# Designing a minibinder against SsrA-binding protein

How does a small helical protein grip a surface on which charges crowd around the few places where water can be excluded? The site considered here, on bacterial SsrA-binding protein, poses that problem. Its strands present aromatic and aliphatic side chains, its loops offer exposed backbone groups, and its helices mix acidic and basic residues with occasional hydrophobic ones. A binder must cover the nonpolar surface while finding partners for the polar groups it buries.

Every structure and binding outcome below is a prediction, with no experimental affinity measurement behind it.

Target sequence: MTEKKAPPIVDNRRARHEYSIIETFEAGIVLQGTEVKSLRAGRANLSDAYARILSGEVFILGMHISPYEQGSYNNHDPLRNRKLLLNSREIMKLRSRIEREGYTLVPLKVYFNERGRVKVDLAVCKGKQLHDKRESIRERESKRELDRMKKHKTG

Starting binder, 94 residues: EKISLEEILRKSAKLFRRIKKKPKGNLKDAKKLREFLRRLIRFIMRNPGGGPFLDEEEGEDEKEEKYAKLNEIVVELEELKRKVYRLIMKLERQ

Backbone model:
């Protein structure tokens, strides 16, 4: 009962500190075979990952899954958008949360279930009430950052 | 004055093309652009419903249209970040 070692769980620790979690859903995810192998080794990063509605479906963006094999020719794009598997009622609920209530979708963890299939705990969340001065002035900083990068011209 | 998210996307794409064309020294600039895009997207995700990129006093129909536009721009920002990442990977192999 407790003898089989499960593959590592890929956890999104940053999300738990930055967001207030409202609700969670378990979703499947469409993966390529090389991605599944990398996940079995725990070689993925969720810290910059989030989900959005694309053409009526829920996709994870910004999730990095490391290439599985050596050599550049054989592989998945580590940062490709990945479709989540949810029923239509769940998709409609998530769309409403994003588009009407202004919440954000963030994956909390990626893991293998008891049948060996990859699952994602997807969270509906909002940013925590923070008094970070950097976040308060980001409009002006966004323009300044682009302008600073332009000043490093080479001709 | 405020700069629109569309203008930020346009300027970032232009900067990426300039970095791609540089004969040398472009790895450092590519990493800076990736980090800028990473921070920008993270900020948008933390403030999607009421951030300074969206007006808060609009009607429900106008909110949905703005969220759809925001979603489109975020996807484009992510695509640009992915292109920058691929350039960095190529340069680090050399």
């Amino acid at each position: 009962m407790t003898e089989k070692k499960a593959p590592p769980i890929v956890d999104n620790r940053r999300a738990r500190h930055e967001y207030s979690i409202i609700e969670t859903f378990e979703a499947g995810i469409v993966l390529q075979g090389t991605e599944v192998k990398s996940l079995r080794a725990g070689r993925a990063n969720l810290s910059d990952a989030y989900a959005r509605i694309l053409s009526g479906e829920v996709f994870i963006l910004g999730m990095h899954i490391s290439p599985y094999e050596q050599g550049s020719y054989n592989n998945h794009d580590p940062l490709r958008n990945r479709k989540l598997l949810l029923n239509s009622r769940e998709i409609m609920k998530l769309r409403s949360r994003i588009e009407r209530e202004g919440y954000t979708l963030v994956p909390l963890k990626v893991y293998f279930n008891e049948r060996g299939r990859v699952k994602v705990d997807l969270a509906v969340c909002k940013g925590k009430q923070l008094h970070d001065k950097r976040e308060s002035i980001r409009e002006r900083e966004s323009k300044r950052e682009l302008d600073r990068m332009k000043k490093h011209k080479t001709g | 004055e405020k700069i629109s998210l569309e203008e930020i996307l346009r300027k970032s794409a232009k900067l990426f093309r300039r970095i791609k064309k540089k004969p040398k020294g472009n790895l450092k600039d590519a990493k800076k652009l990736r980090e800028f895009l990473r921070r920008l997207i993270r900020f948008i995700m933390r403030n999607p419903g009421g951030g300074p990129f969206l007006d808060e006093e609009e009607g429900e129909d106008e909110k949905e249209e703005k969220y759809a536009k925001l979603n489109e721009i975020v996807v484009e920002l992510e695509e640009l970040k992915r292109k920058v990442y691929r350039l960095i990977m190529k340069l680090e192999r050399q």

In the starting model, binder helix 1 lies against target Leu146, Met149 and Lys150. Helix 2 reaches from that helical region to target Tyr50 and Thr104 on the strands, and helix 3 crosses the strands toward the loop running from target Asp77 to Asn81. Each candidate is made from the best design so far, called the baseline, and compared with it.

## I3Y+F43Y+M45F

For I3Y+F43Y+M45F, predicted binding to the target is much lower. Binder Tyr3, in a loop, keeps the isoleucine's contact with target Lys143 and adds Leu146 and a hydrogen bond to Asp147. In helix 2, Tyr43 hydrogen-bonds to target Glu135, which the phenylalanine only rested against. Phe45 spreads onto target Tyr19 and Arg52 but lacks the backbone hydrogen bond that Met45 makes to target Thr104.

Binder Arg46 also loses its salt bridge with target Glu135. The new contacts may come at the expense of better ones, although no single change can be blamed. The starting design remains the baseline.

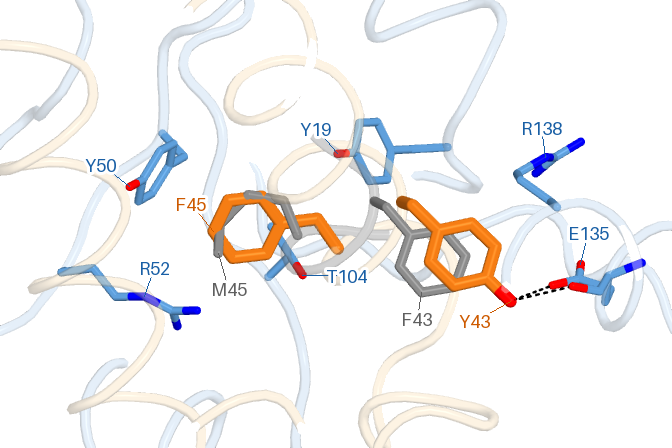
M45F and F43Y beside target Tyr19, Tyr50, Arg52, Thr104, Glu135 and Arg138, with old side chains gray, new ones orange and target residues blue. Here and below, any dashes link polar atoms that lie close in one sampled model; the discussion ignores those that don't recur across predictions.

## N71Q

Within the binder, the N71Q change sharply decreases its predicted affinity for the target. Asn71, in helix 3, hydrogen-bonds to target Arg52 and to the backbone of Ile53. Glutamine keeps the Arg52 bond but misses the backbone, and binder Tyr67 slips off target Glu99 and Arg100. A strand's backbone has little freedom to adjust, so an extra methylene plausibly carries the amide out of register. Asn71 stays.

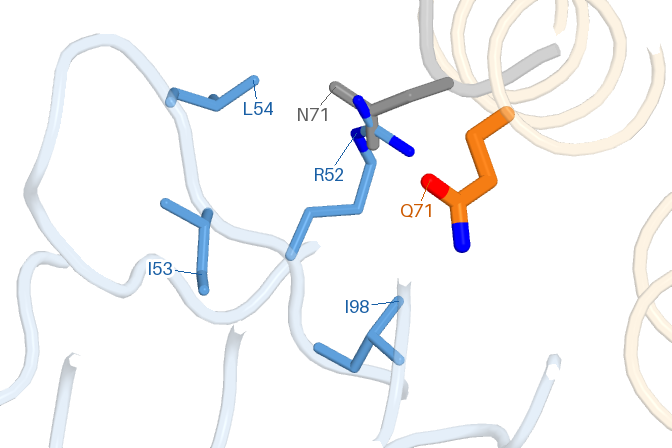
N71Q with target Arg52, Ile53, Leu54 and Ile98.

## E78R

Mutant E78R has greatly diminished predicted binding. Binder Glu78, in helix 3, lies against target Tyr50 and Leu61, hydrogen-bonding to Tyr50 and the backbone of Gly62. With arginine, the binder cannot be placed reliably, so there are no new contacts to read. Replacing a hydrogen-bond acceptor with a longer donor of opposite charge probably suits this spot poorly. The baseline keeps Glu78.

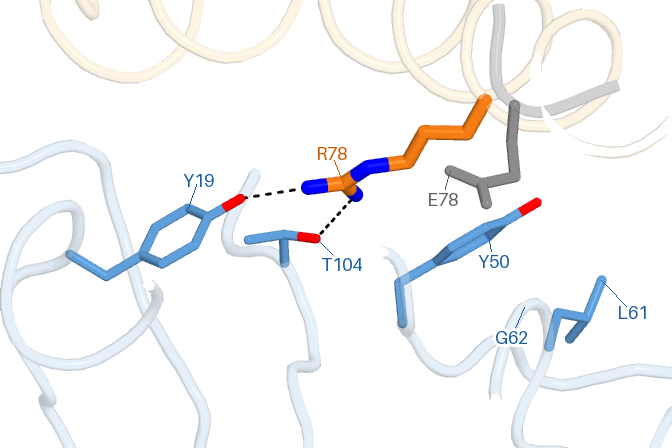
E78R with target Tyr19, Tyr50, Leu61, Gly62 and Thr104.

## R42A

For R42A, computed binding is lower. Binder Arg42, in helix 2, forms a salt bridge with target Glu18 while sitting near the like charge of target Arg14. Alanine makes no lasting contact. Truncation removes attraction and repulsion together, and the result suggests that the attraction is worth more. Arg42 is retained.

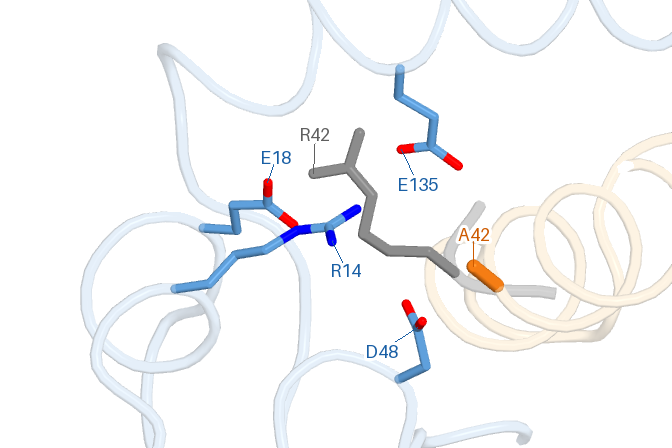
R42A with target Arg14, Glu18, Asp48 and Glu135.

## R18E+M45W+P48E

The R18E+M45W+P48E combination greatly decreases the binder's predicted affinity. In the baseline, binder Arg18 in helix 1 only grazes target Lys150, Met45 rests on target Tyr50 and Thr104, and loop residue Pro48 covers target Gly102. The candidate yields no dependable model of the complex. Tryptophan may crowd the strands, or glutamate may replace the compact proline badly, but these effects cannot be separated. The baseline stands.

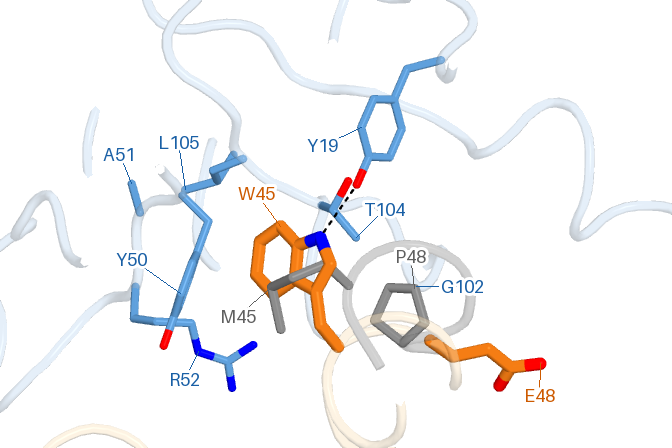
M45W and P48E near target Tyr19, Tyr50, Arg52, Gly102 and Thr104.

## F36M+M45W+N71R

In mutant F36M+M45W+N71R, predicted binding is strongly diminished. Binder Phe36, in helix 2, normally lies across target Ser142, Glu145, Leu146 and Met149. Here its ring becomes a flexible chain, while positions 45 and 71 both grow at the strands, and the docking is too uncertain to interpret.

Every large side chain tried at position 45 has accompanied a steep predicted loss, but always alongside other changes, so crowding there remains a suspicion. None of these changes is kept.

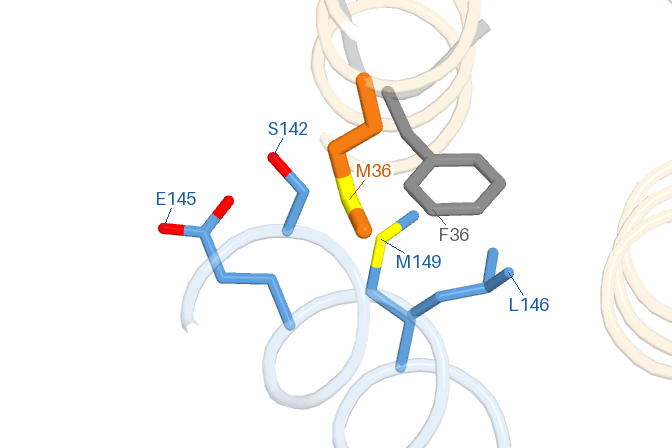
F36M with target Ser142, Glu145, Leu146 and Met149.

## R82Y

For R82Y, modelled binding is far lower. From helix 3, binder Arg82 lies along target Leu79 and Arg80 and hydrogen-bonds to Asn81 and the Leu79 backbone. Tyrosine still touches Arg80 but bonds to target Asp77 instead. Binder Tyr85 also turns to Asp77, abandoning target His64, and binder Val74 leaves target Tyr50. A rigid ring apparently cannot follow this loop as arginine does, and the disturbance spreads along the helix. Arg82 stays.

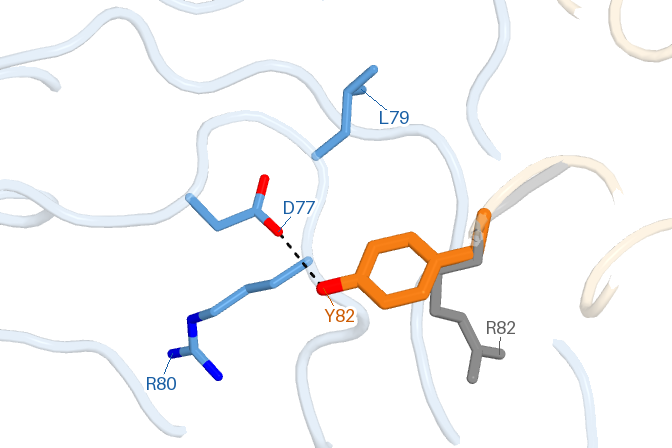
R82Y with target Asp77, Leu79 and Arg80, the old binder superimposed on the new pose.

## R86K

The R86K change does not appreciably alter the binder's predicted affinity. At this helix 3 position, lysine forms the same salt bridge to target Asp77 as arginine. Either positive group seems adequate, and with no clear gain the baseline keeps Arg86.

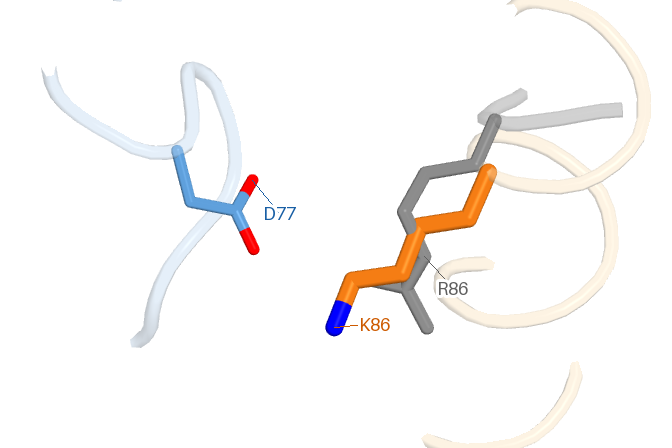
R86K with target Asp77.

## I8K

Mutant I8K shows enhanced predicted binding. Binder Ile8, in helix 1, rests against target Leu146, whereas lysine reaches target Glu139 and forms a salt bridge. A long chain with a charged tip suits a border between nonpolar and acidic surface, and the new pairing probably explains the gain. Lys8 enters the baseline.

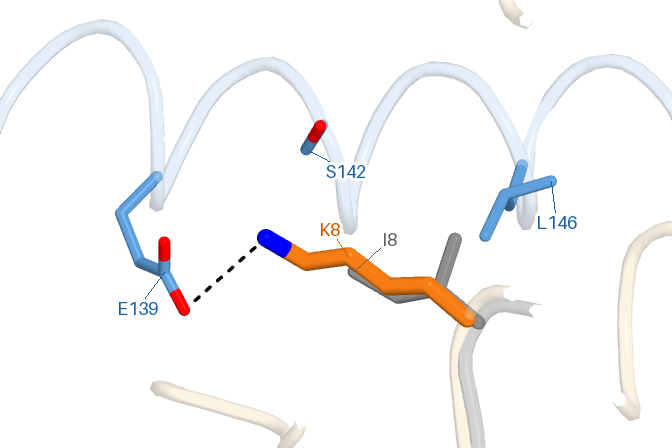
I8K with target Glu139, Ser142 and Leu146.

## P52E

For P52E, predicted binding is higher. Neither proline nor glutamate makes a persistent target contact from this binder loop. Elsewhere, binder Asn71 gains contact with target Leu54, while binder Lys32 loses target Met149 and binder Glu64 loses a salt bridge to target Arg100. These shifts do not explain the gain, which might involve loop conformation or overall charge. Glu52 joins Lys8 in the baseline.

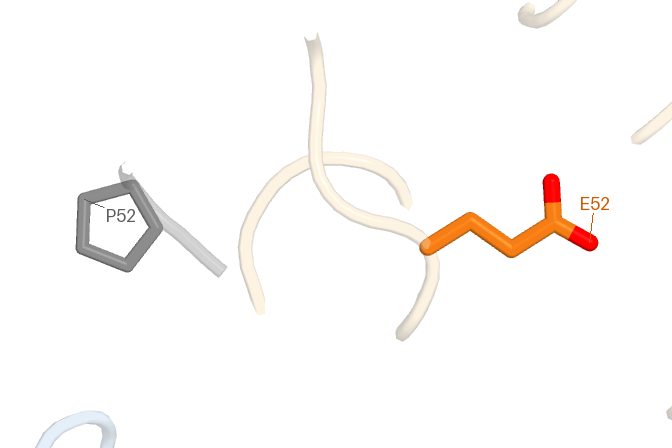
P52E, with the old binder superimposed on the new pose and no target residue near enough to draw.

## R18E+R46H+L77I

Together, R18E+R46H+L77I increase the binder's predicted affinity. Binder position 18 still only brushes target Lys150, and position 77 in helix 3 has no regular contact before or after. The visible difference is in helix 2, where Arg46 touches target Tyr19 and pairs with target Glu18. His46 hydrogen-bonds to target Glu18 and Asp132 and nestles against Tyr19, His131, Asp132 and Glu135.

A compact polar ring seems well matched to this acidic, partly aromatic niche, although R46H is not tested alone. R18E also appeared in a much poorer candidate, a reminder that a combination says little about each member. All three changes are carried forward.

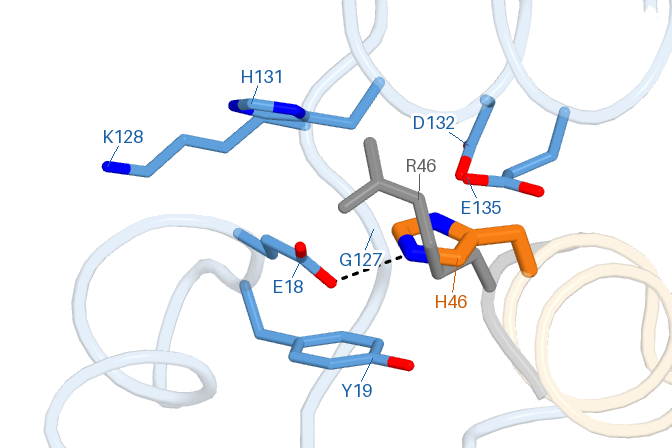
R46H with target Glu18, Tyr19, His131, Asp132 and Glu135.

## E76K

With mutant E76K, predicted binding is preserved. Neither side chain at this helix 3 position engages the target consistently, which probably explains why reversing the charge matters so little. The baseline keeps Glu76.

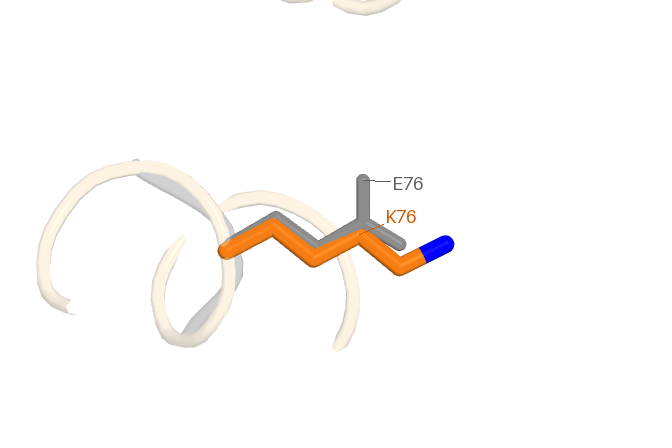
E76K, with no target residue within drawing range.

## M45I

For M45I, computed binding is essentially steady. Like methionine, binder Ile45 rests on target Tyr50 and Thr104 and keeps the backbone hydrogen bond to Thr104. Binder His46 loses its bond to target Glu18 without evident cost. A medium-sized aliphatic side chain appears sufficient here, consistent with the suspicion that aromatic rings are too bulky. Met45 stays.

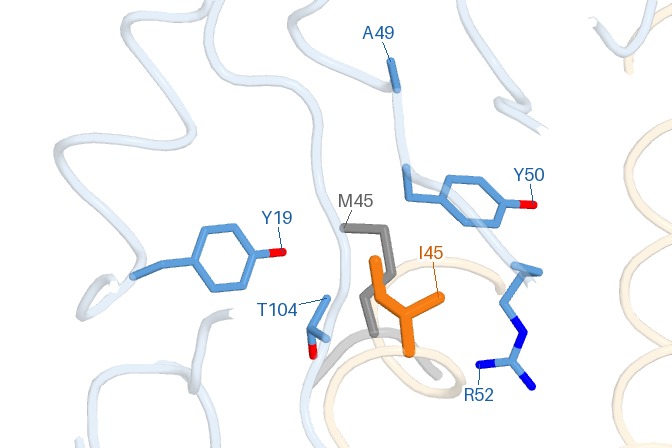
M45I with target Tyr19, Ala49, Tyr50, Arg52 and Thr104.

## K14E

Within the binder, K14E leaves predicted affinity about the same. Lys14, in helix 1, sits near the like charge of target Lys150, and glutamate turns that encounter into a salt bridge. The pairing looks attractive, but water may screen it enough to make it worth little. It is not adopted.

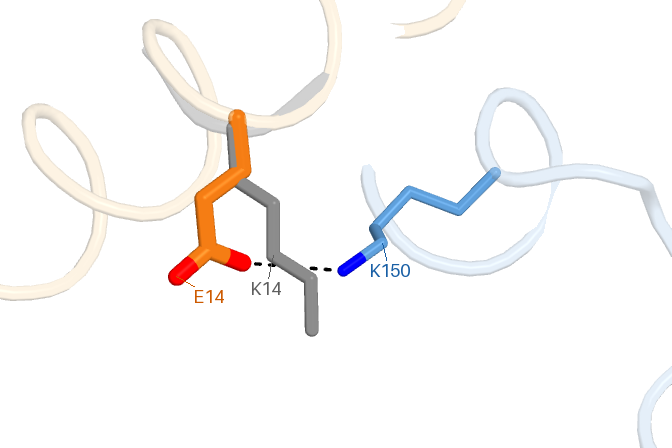
K14E with target Lys150.

## E18D+N47L+N71T

Mutant E18D+N47L+N71T has diminished predicted binding. Binder Asp18 loses the glutamate's marginal contact with target Lys150, and Leu47, in a loop, loses the asparagine's light touch on target Asp132 and Ser136. Thr71 still hydrogen-bonds to target Arg52 but gives up the Ile53 backbone and Leu54.

Glutamine missed the same backbone bond, which makes position 71 the leading suspect, though the other changes may contribute. The baseline is unchanged.

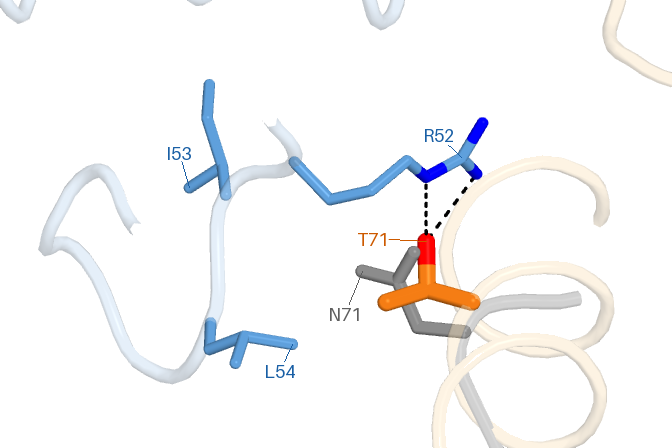
N71T with target Arg52, Ile53 and Leu54.

## E64Q

For E64Q, predicted binding holds about level. In the current baseline, binder Glu64 in helix 3 pairs with target Arg95 but lies near the negative Glu99. Neutral glutamine simply rests against Glu99. The lost attraction and the relieved repulsion may roughly cancel, and Glu64 remains.

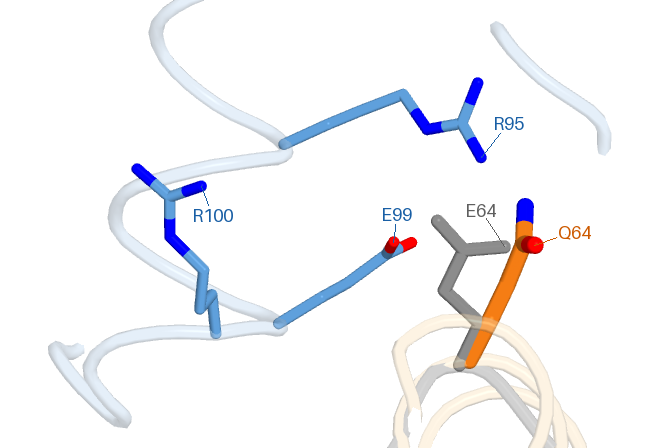
E64Q with target Arg95, Glu99 and Arg100.

## F36Y

The F36Y change makes little difference to the binder's predicted affinity. Phe36 covers target Ser142, Glu145, Leu146 and Met149, whereas tyrosine only skims Glu145. Binder Ile3 and Lys8 also lose contacts along this target helix, while binder His46 gains target Leu130 and binder Arg82 regains its bond to the target Leu79 backbone. Either these gains compensate or the patch matters less than its appearance suggests. Phe36 is retained.

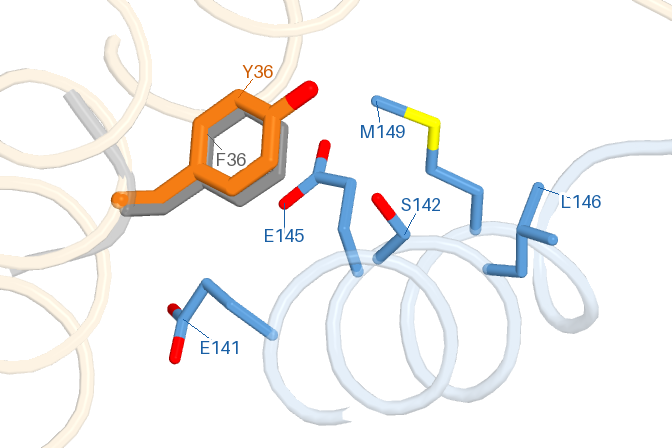
F36Y with target Glu141, Ser142, Glu145, Leu146 and Met149.

## E18H+L54D+Y85L

In mutant E18H+L54D+Y85L, predicted binding is largely preserved. Binder His18 and loop residue Asp54 lose the faint contacts their predecessors make with target Lys150 and Gly102, respectively. In helix 3, Tyr85 hydrogen-bonds to target His64 and lies against His64, Pro78 and Leu79, but leucine keeps only Leu79. The tyrosine's extra contacts may be dispensable, unless the accompanying changes mask a cost. The baseline stays as it is.

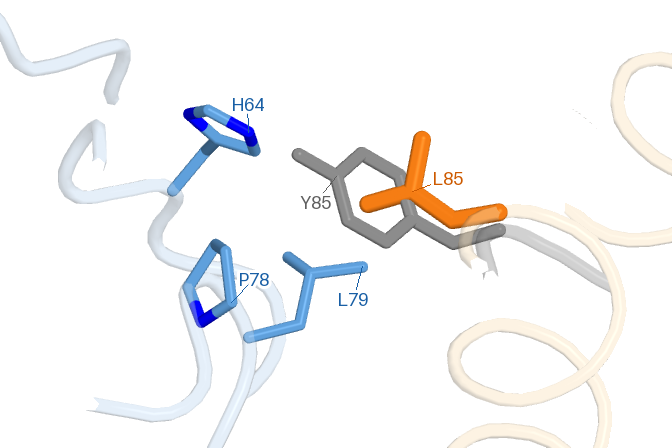
Y85L with target His64, Pro78 and Leu79.

## The resulting design

The best design carries I8K+R18E+R46H+P52E+L77I. Its predicted binding is far better than that of the starting binder, and its interface is modelled with confidence.

Final binder sequence: EKISLEEKLRKSAKLFREIKKKPKGNLKDAKKLREFLRRLIRFIMHNPGGGEFLDEEEGEDEKEEKYAKLNEIVVEIEELKRKVYRLIMKLERQ

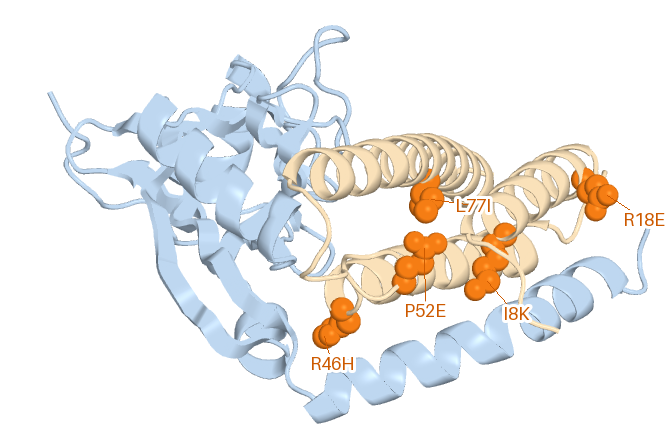
The final complex, with the target pale blue, the binder pale orange and side chains that differ from the start as orange spheres.

## What this target wants from a binder

The predictions favor precise polar contacts on the target's strands and neighboring loop. Binder position 71 prefers asparagine, which reaches target Arg52 and the Ile53 backbone. Position 78 prefers glutamate to arginine against target Tyr50, and position 82 prefers arginine to tyrosine along target Leu79 to Asn81. Among these polar contacts, position 45 accepts methionine or isoleucine over target Tyr50 and Thor104's strand surface.

On the target's helices, the predictions favor positive side chains that reach acids: binder Lys8 to target Glu139, and binder Arg42 to target Glu18 and, in the final model, Glu135. Histidine fits position 46 beside target Asp132, and glutamate is favored at loop position 52, though the first is untested alone and the second unexplained. Binder positions 14, 36, 64, 76 and 86 tolerate the single substitutions tried.

The predictions argue against lengthening Asn71, reversing the charge of Glu78, truncating Arg42, putting a ring at position 82 and, less certainly, placing an aromatic residue at position 45. An added salt bridge or hydrogen bond does not guarantee a predicted gain, so the polar contacts already made on the strands and loop deserve protection first.